# Exploring an antibody interface with a RelE/StbE family toxin

The starting design was an antibody Fv modelled against an addiction module toxin of the RelE/StbE family, from Alphaproteobacteria. The structures and outcomes described here come from computational prediction and may not reflect real binding.

Target: MRIRATSSAERDLVGIRRYISVDNPRAAQRVVGRIRSSAMRLVDQPEIGRPGERDGTREWVVSGLPYIIVYRVDWTRAEIVLLNVFHGAQDR

Starting design: VH: EVQLQQSGPELVKPGASVKISCKASGYNFTNGPLNWVKQSPEKSLEWIGEMYPFEGQATYNQNFKAKATLTVDQSSSTAYMQLKSLTSEDSAVYYCARYSRIRGHRHLTLIDVWGTGTTVTVSS VL: DIQMTQSPASLSASVGATVTITCRTSENIRNSLAWYQQRQGKSPQLLVYAASNLADGVPSRFSGSGSGTQYSLKINSLQSEDVARYYCQHNFYVLLTFGGGTQLEIK

A model of the two together, with the target as the first chain:
Amino acid sequence: MRIRATSSAERDLVGIRRYISVDNPRAAQRVVGRIRSSAMRLVDQPEIGRPGERDGTREWVVSGLPYIIVYRVDWTRAEIVLLNVFHGAQDR
Amino acid sequence: EVQLQQSGPELVKPGASVKISCKASGYNFTNGPLNWVKQSPEKSLEWIGEMYPFEGQATYNQNFKAKATLTVDQSSSTAYMQLKSLTSEDSAVYYCARYSRIRGHRHLTLIDVWGTGTTVTVSS
Amino acid sequence: DIQMTQSPASLSASVGATVTITCRTSENIRNSLAWYQQRQGKSPQLLVYAASNLADGVPSRFSGSGSGTQYSLKINSLQSEDVARYYCQHNFYVLLTFGGGTQLEIK
């Protein structure tokens, strides 16, 4: 399976990098890298995330970080579609 | 106090290149990206891109990828923007500007400090 | 990309008046909106962030409001020093976009 990020997911990742980099530029790149690496687990285990709040979505909690990946599995195209990345304390 | 001091006005010929500087003071230069913004003579504002000074990495508005190159010198806390193949449409005031963040909002950063501005005039 | 529509393009009012400038967005930007003031020959300065929060040192006669796709900057008791160009700006997407601006004049 392949990973495809929507424009909304890319926006979320860029915002996370911008936000963290203001106080901790070293950590910003590392945190985004860990989120992307954690998303790669979904290629091998597409259904590992819990059912999401919206029908047809799933949620994967990034281990050791307060970030949640919202995604869907497109079995027809063999794609993992990343929809959003949220901070666990954020209003969704 | 946070300040972004830009280089002085440039008068250049069509086809030339120009390099604008933006010297930061009053904060750690590597904290957060630095933006570049074009203000046309008609006063429209366009985001050119951002530079992360810690990594030396730039991200560009696609409309400016062929026009602008962003660089930094961490040792002097100075950001640079080079504009190449200048035409009269590049005549504008160019600003550097700093991000800050707003606590409690996802993805929320904002431009809080603008540089002094650099006027580029491309003579016909 | 988010489309930003700022209105009016120009505005003339008397000292002491109340004026309102609006900014509409093509999508919900979840209050990721700022307002800037640019006086003649000066750099833009932040007035309002996160739709409704006044920046430090900004007079209380300025206020921001709105949510979703519609936002407003209000100036109560207009002063002569408020002659400037005003911009809204979002940072909800990677590409930062500014409104077209509003030129405020005193009649």

Numbering is sequential along each chain. Antibody residues are labelled VH or VL, and unlabelled residues belong to the toxin.

The Fv sat across a helical, arginine-rich surface. In CDR-H2, VH Glu50 and VH Glu55 formed salt bridges with Arg18 and Arg17, respectively. CDR-H1 met Ser21 and Val22, CDR-H3 lay around Tyr19 and reached Asp23 and Gln90, and CDR-L3 touched Arg11, Val14 and Arg18.

## VH His107 to Lys

Our model estimated that VH His107 to Lys left binding about the same. This CDR-H3 histidine had rested against Ile16, while the flexible lysine lay against Gln90. One contact replaced another, and the starting design remained the running best.

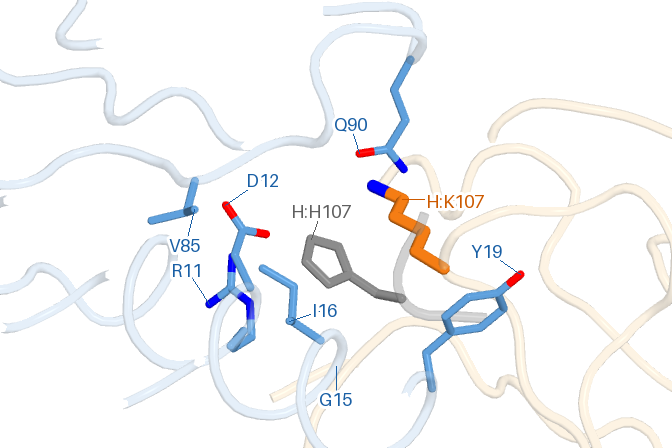
VH His107 to Lys near Ile16, Tyr19 and Gln90, with the old side chain gray, the new one orange and toxin residues blue. Here and below, any dashes link polar atoms that lie close in one sampled model; the discussion ignores those that don't recur across predictions.

## VH His105 to Ser and VL Phe92 to Tyr

In this double mutant, predicted recognition of the toxin improved. VH His105 had only grazed Tyr19, but the smaller serine hydrogen-bonded to it through its backbone. VL Tyr92 kept the aromatic contact with Arg11. Nearby, VH His107 gained contact with Gln90, and VL Tyr93 lost its backbone hydrogen bond to Arg18. Either substitution could explain the gain, and both were carried forward.

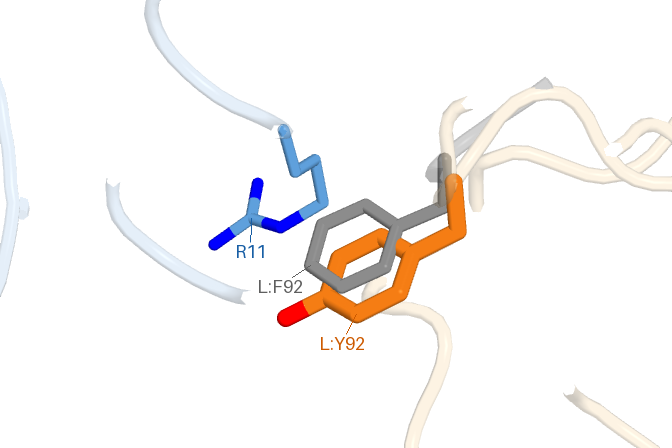
VL Phe92 to Tyr beside Arg11.

## VL Val94 to Ala

Next came VL Val94 to Ala in CDR-L3, which made little predicted difference to binding. Alanine still touched Val14 and kept the backbone hydrogen bond to Arg18, while VL Tyr93 regained its own. A methyl group seemed sufficient here, but the running best kept valine.

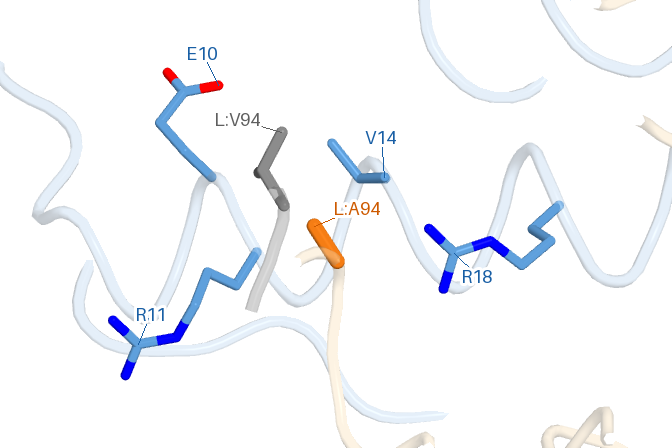
VL Val94 to Ala with Arg11, Val14 and Arg18.

## VH Asn31 to Tyr, VH Leu108 to Arg and VL Tyr93 to Arg

The model estimated that these substitutions greatly diminished binding, so they were dropped. VH Tyr31 spread over Val22, Asp23 and Pro25 but lacked the asparagine's hydrogen bond to the Val22 backbone. VH Arg108, like the leucine, hardly reached Tyr19. VL Arg93 put a positive charge close to Arg11, where tyrosine had rested. Repulsion and the lost hydrogen bond may both have contributed.

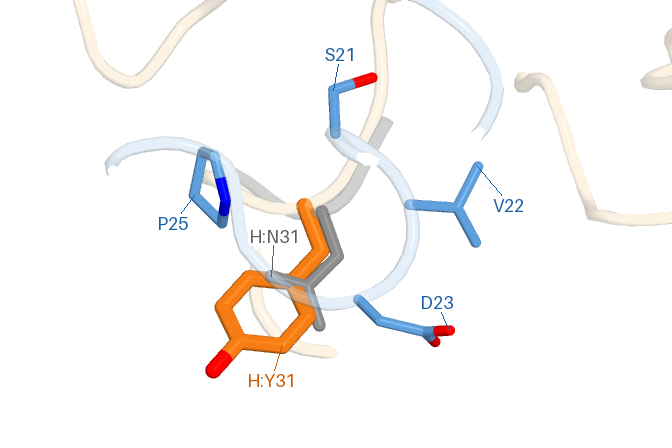
VH Asn31 to Tyr alongside Val22, Asp23 and Pro25.

## VH Gly32 to Ser, VH Tyr52 to Asn and VH Arg101 to Val

For this mutant, predicted recognition was far poorer than in the running best, and the model found no reliable docking position. Previously, VH Gly32 had bonded backbone to backbone with Ser21, VH Tyr52 had covered Arg17, Arg18 and Ser21, and VH Arg101 had formed a salt bridge with Asp23. Losing a broad ring and a complementary charge together was plausibly costly. None of the substitutions was kept.

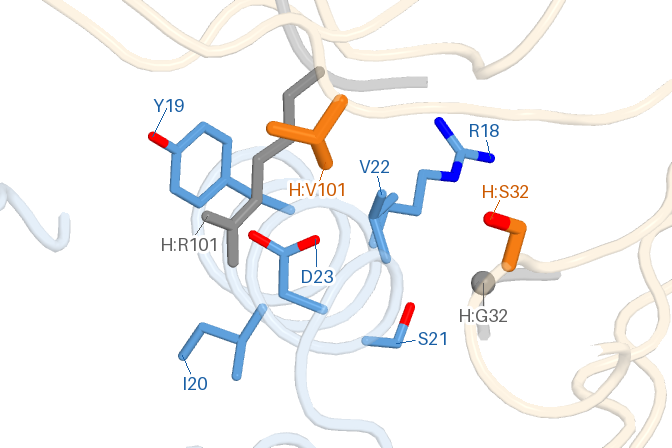
VH Arg101 to Val and VH Gly32 to Ser near Tyr19, Ser21 and Asp23, overlaid on the earlier design's pose.

## VH Tyr99 to Met

Consider VH Tyr99 to Met in CDR-H3, which was predicted to help binding. Methionine gave up tyrosine's hydrogen bond to Arg18 but still lay against that residue. Along the loop, VH Arg103 gained a salt bridge with Asp23, and VH Arg106 gained a backbone hydrogen bond to Tyr19, while VH Arg101 and VH Ser105 lost their bonds to Tyr19. The flexible side chain may have let the loop settle more favorably. This became the running best.

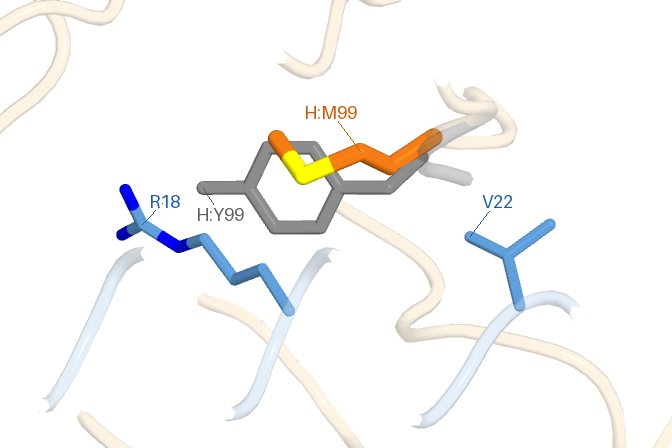
VH Tyr99 to Met beside Arg18 and Val22.

## VH Ile102 to Arg

By the model's estimate, VH Ile102 to Arg left binding essentially unchanged. Both side chains had only marginal contact with Tyr19, which probably explains the tolerance. Elsewhere in CDR-H3, VH Arg101 and VH His107 gained contacts as VH Arg106 lost some. Isoleucine stayed.

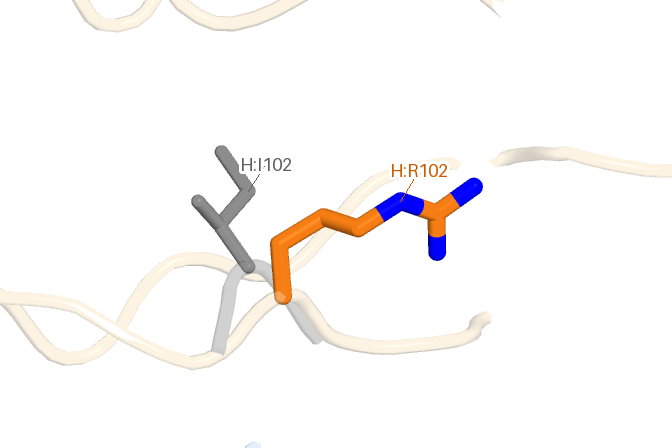
VH Ile102 to Arg, with no toxin residue close enough to be drawn.

## VL Tyr93 to Arg and VL Val94 to Asp

With this CDR-L3 pair, computed recognition fell far below the running best, and the Fv shifted. VL Arg93 left Arg11 for Asp12 and Phe86. VL Asp94 met Arg11, abandoning valine's contact with Val14 and its backbone bond to Arg18. The salt bridge from VH Arg103 to Asp23 also disappeared. Charges seemed ill suited to this stretch of the loop, and both were discarded.

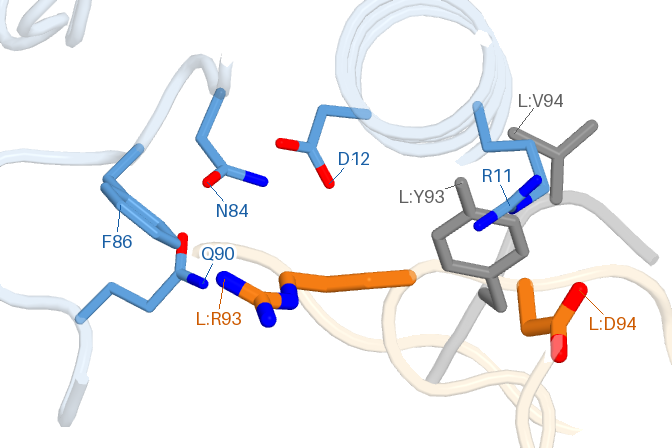
VL Tyr93 to Arg and VL Val94 to Asp near Arg11, Asp12 and Phe86, with the old binder overlaid on the mutant's pose.

## VH Arg101 to Glu, VH Arg106 to Gln and VL Val94 to Leu

This trio was predicted to hurt binding severely, leaving no trustworthy model of the complex, and was set aside. VH Arg106 had lain along His87, Ala89 and Gln90, and VL Val94 against Val14. VH Arg101 had paired with Asp23, which glutamate would be expected to repel. That reversal was a likely culprit, though it was not tested alone.

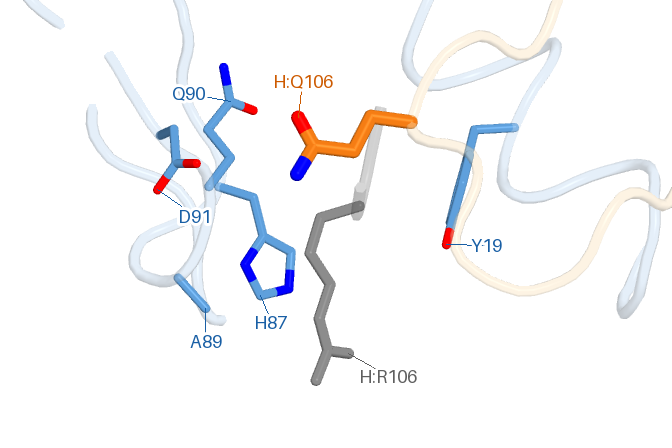
VH Arg106 to Gln near His87, Ala89 and Gln90, overlaid on the earlier design's pose.

## VH Arg106 to Pro, VL Tyr92 to Gln and VL Leu95 to Val

Our model estimated that this combination boosted binding, and it became the running best. VH Pro106 kept the contacts with His87, Ala89 and Gln90 but lost the backbone bond to Tyr19. VH Arg101 and VH Ser105 recovered their bonds to Tyr19, while VH Arg103 lost its salt bridge. VL Gln92 only brushed Arg11, to which tyrosine had hydrogen-bonded, and neither residue at VL position 95 made lasting contact. Proline may have stiffened the loop, but the contacts do not clearly explain the gain.

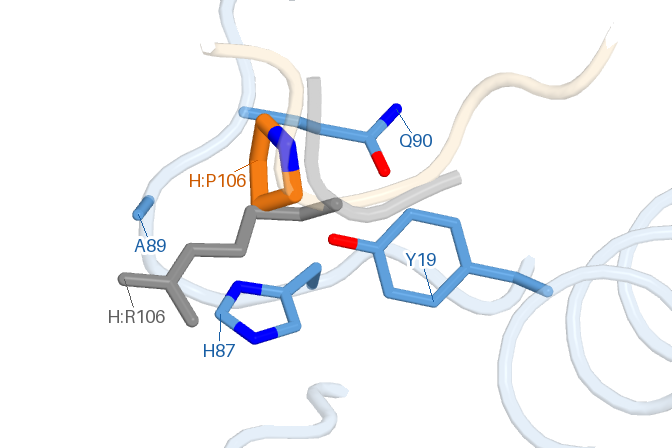
VH Arg106 to Pro with Tyr19, His87, Ala89 and Gln90.

## VH Tyr52 to Asp and VH Ser105 to Asn

In this mutant, expected recognition was much poorer than in the running best, and its placement on the toxin was uncertain. Aspartate offered a charge complementary to Arg17 and Arg18, but removed the ring that had covered them and Ser21. Asparagine could also have disturbed the backbone bond from VH Ser105 to Tyr19. Neither was retained.

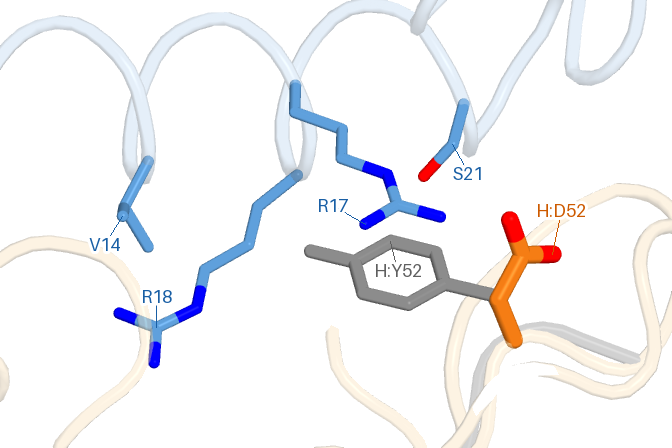
VH Tyr52 to Asp near Arg17, Arg18 and Ser21, overlaid on the earlier design's pose.

## VH Glu50 to Tyr

Now take VH Glu50 to Tyr, which sharply weakened predicted binding. Glutamate's salt bridge with Arg18 vanished and the Fv docked differently, with tyrosine touching Pro66 and hydrogen-bonding to the Leu65 backbone. This single substitution suggested that the charge pair anchored the original orientation, although added bulk may also have mattered. Glutamate stayed.

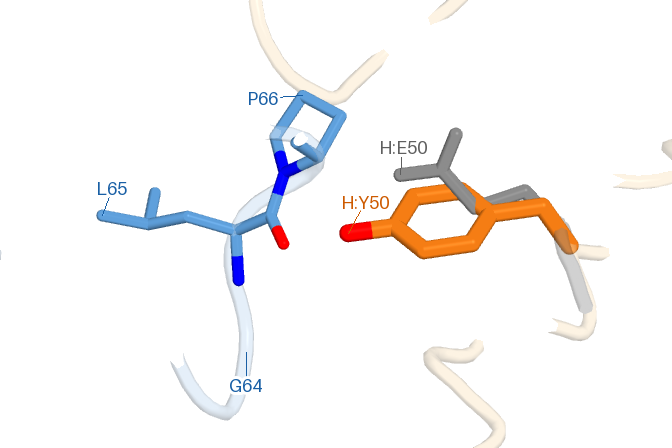
VH Glu50 to Tyr near Gly64, Leu65 and Pro66, with the old binder overlaid on the mutant's pose.

## VH Pro106 to Phe and VL Gln92 to Trp

The model estimated about the same binding with these aromatic substitutions. VH Phe106 met His87, Ala89 and Gln90, as proline had, and VL Trp92 made fuller contact with Arg11. VH His107 traded Gln90 for Ile16 and Tyr19. The larger rings fitted without a net benefit, so the running best stood.

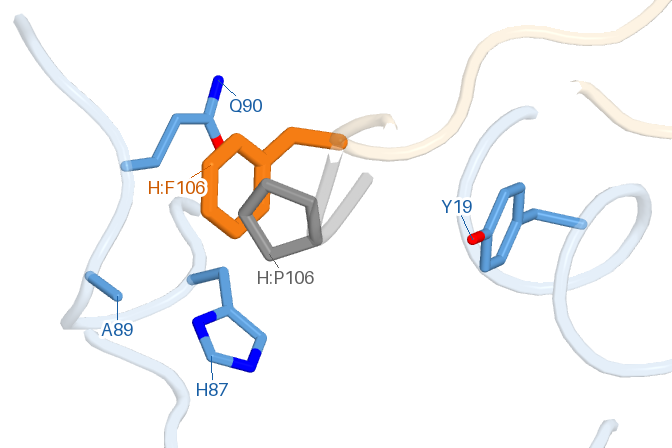
VH Pro106 to Phe beside His87, Ala89 and Gln90.

## VH Tyr52 to Phe, VH Thr109 to Ser and VL Tyr93 to His

Here, modelled recognition was poorer than in the running best. VH Phe52 and VL His93 preserved the tyrosines' contacts, but VH Ser109 lost threonine's packing against Arg18 and Tyr19. The missing methyl group may have mattered, though its effect was not isolated. A new salt bridge from VL Glu27 to Arg11 did not compensate, and the mutant was dropped.

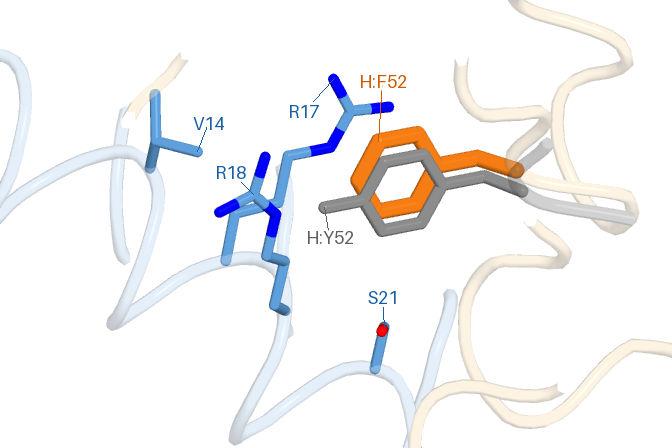
VH Tyr52 to Phe with Arg17, Arg18 and Ser21.

## VH Tyr52 to Val, VH His107 to Leu and VL Asn91 to Trp

Turning to these substitutions, predicted binding suffered badly, and no convincing arrangement emerged. Valine removed the ring over Arg17, Arg18 and Ser21, leucine replaced the histidine touching Gln90, and tryptophan added bulk where asparagine had just skimmed Arg18. Lost packing or crowding could have been responsible. The running best was unchanged.

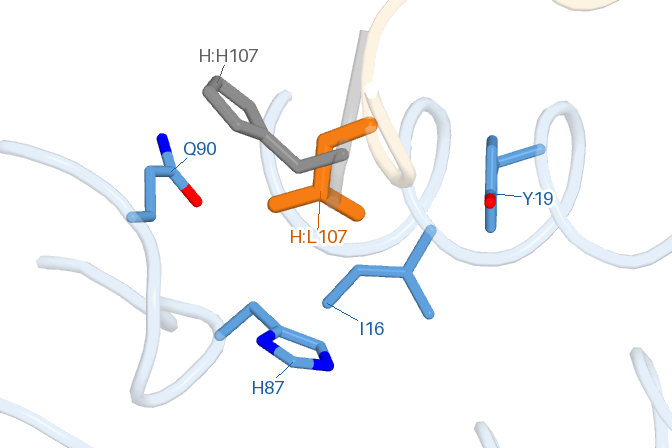
VH His107 to Leu near Ile16, Tyr19, His87 and Gln90.

## VH Gly32 to Ile

Our model estimated that VH Gly32 to Ile greatly diminished binding, and it could not place the Fv with confidence. Glycine had brought the CDR-H1 backbone close enough to bond with that of Ser21. A side chain probably obstructed this approach or strained the loop, consistent with the earlier serine-containing mutant. Glycine was kept.

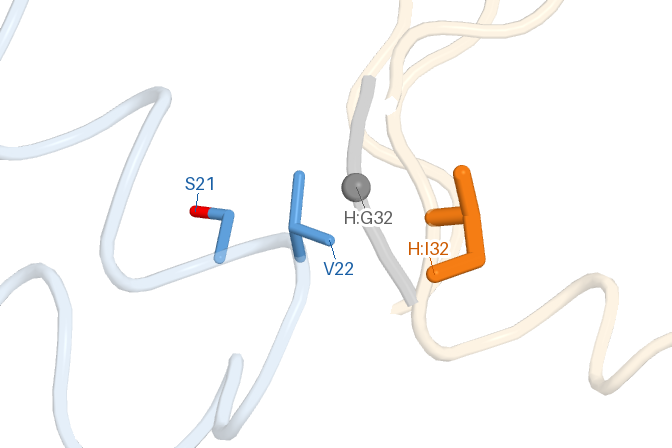
VH Gly32 to Ile beside Ser21 and Val22.

## The resulting design

The best design overall carried VH Tyr99 to Met, VH His105 to Ser, VH Arg106 to Pro, VL Phe92 to Gln and VL Leu95 to Val. It was predicted to bind far better than the start, with a confidently modelled interface.

Its sequence: VH: EVQLQQSGPELVKPGASVKISCKASGYNFTNGPLNWVKQSPEKSLEWIGEMYPFEGQATYNQNFKAKATLTVDQSSSTAYMQLKSLTSEDSAVYYCARMSRIRGSPHLTLIDVWGTGTTVTVSS VL: DIQMTQSPASLSASVGATVTITCRTSENIRNSLAWYQQRQGKSPQLLVYAASNLADGVPSRFSGSGSGTQYSLKINSLQSEDVARYYCQHNQYVVLTFGGGTQLEIK

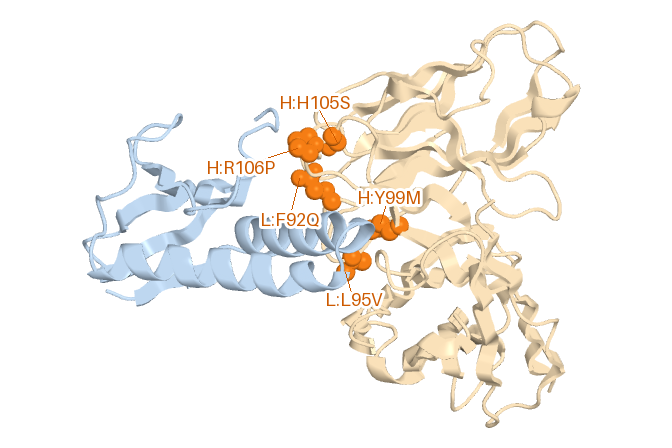
The whole complex, with the toxin pale blue, the Fv pale orange and side chains that differ from the start as orange spheres.

## What this toxin wants from a binder

The predictions favored a binder built around the helix bearing Arg17, Arg18 and Ser21. Single substitutions supported an acidic VH Glu50 opposite Arg18, glycine at VH position 32 against Ser21, and methionine over tyrosine at VH position 99. Combined substitutions pointed less directly to an aromatic ring at VH position 52, a positive VH Arg101 facing Asp23, and threonine at VH position 109.

The designs favored by the model also had VH Ser105 near Tyr19 and proline or phenylalanine at VH position 106, against His87, Ala89 and Gln90. VH position 102 and VL position 92 looked tolerant. In CDR-L3, the predictions favored tyrosine at VL position 93 and a small nonpolar residue at VL position 94. They argued against placing positive charge beside Arg11 or negative charge beside Asp23, shrinking VH Tyr52, or adding bulk against Ser21.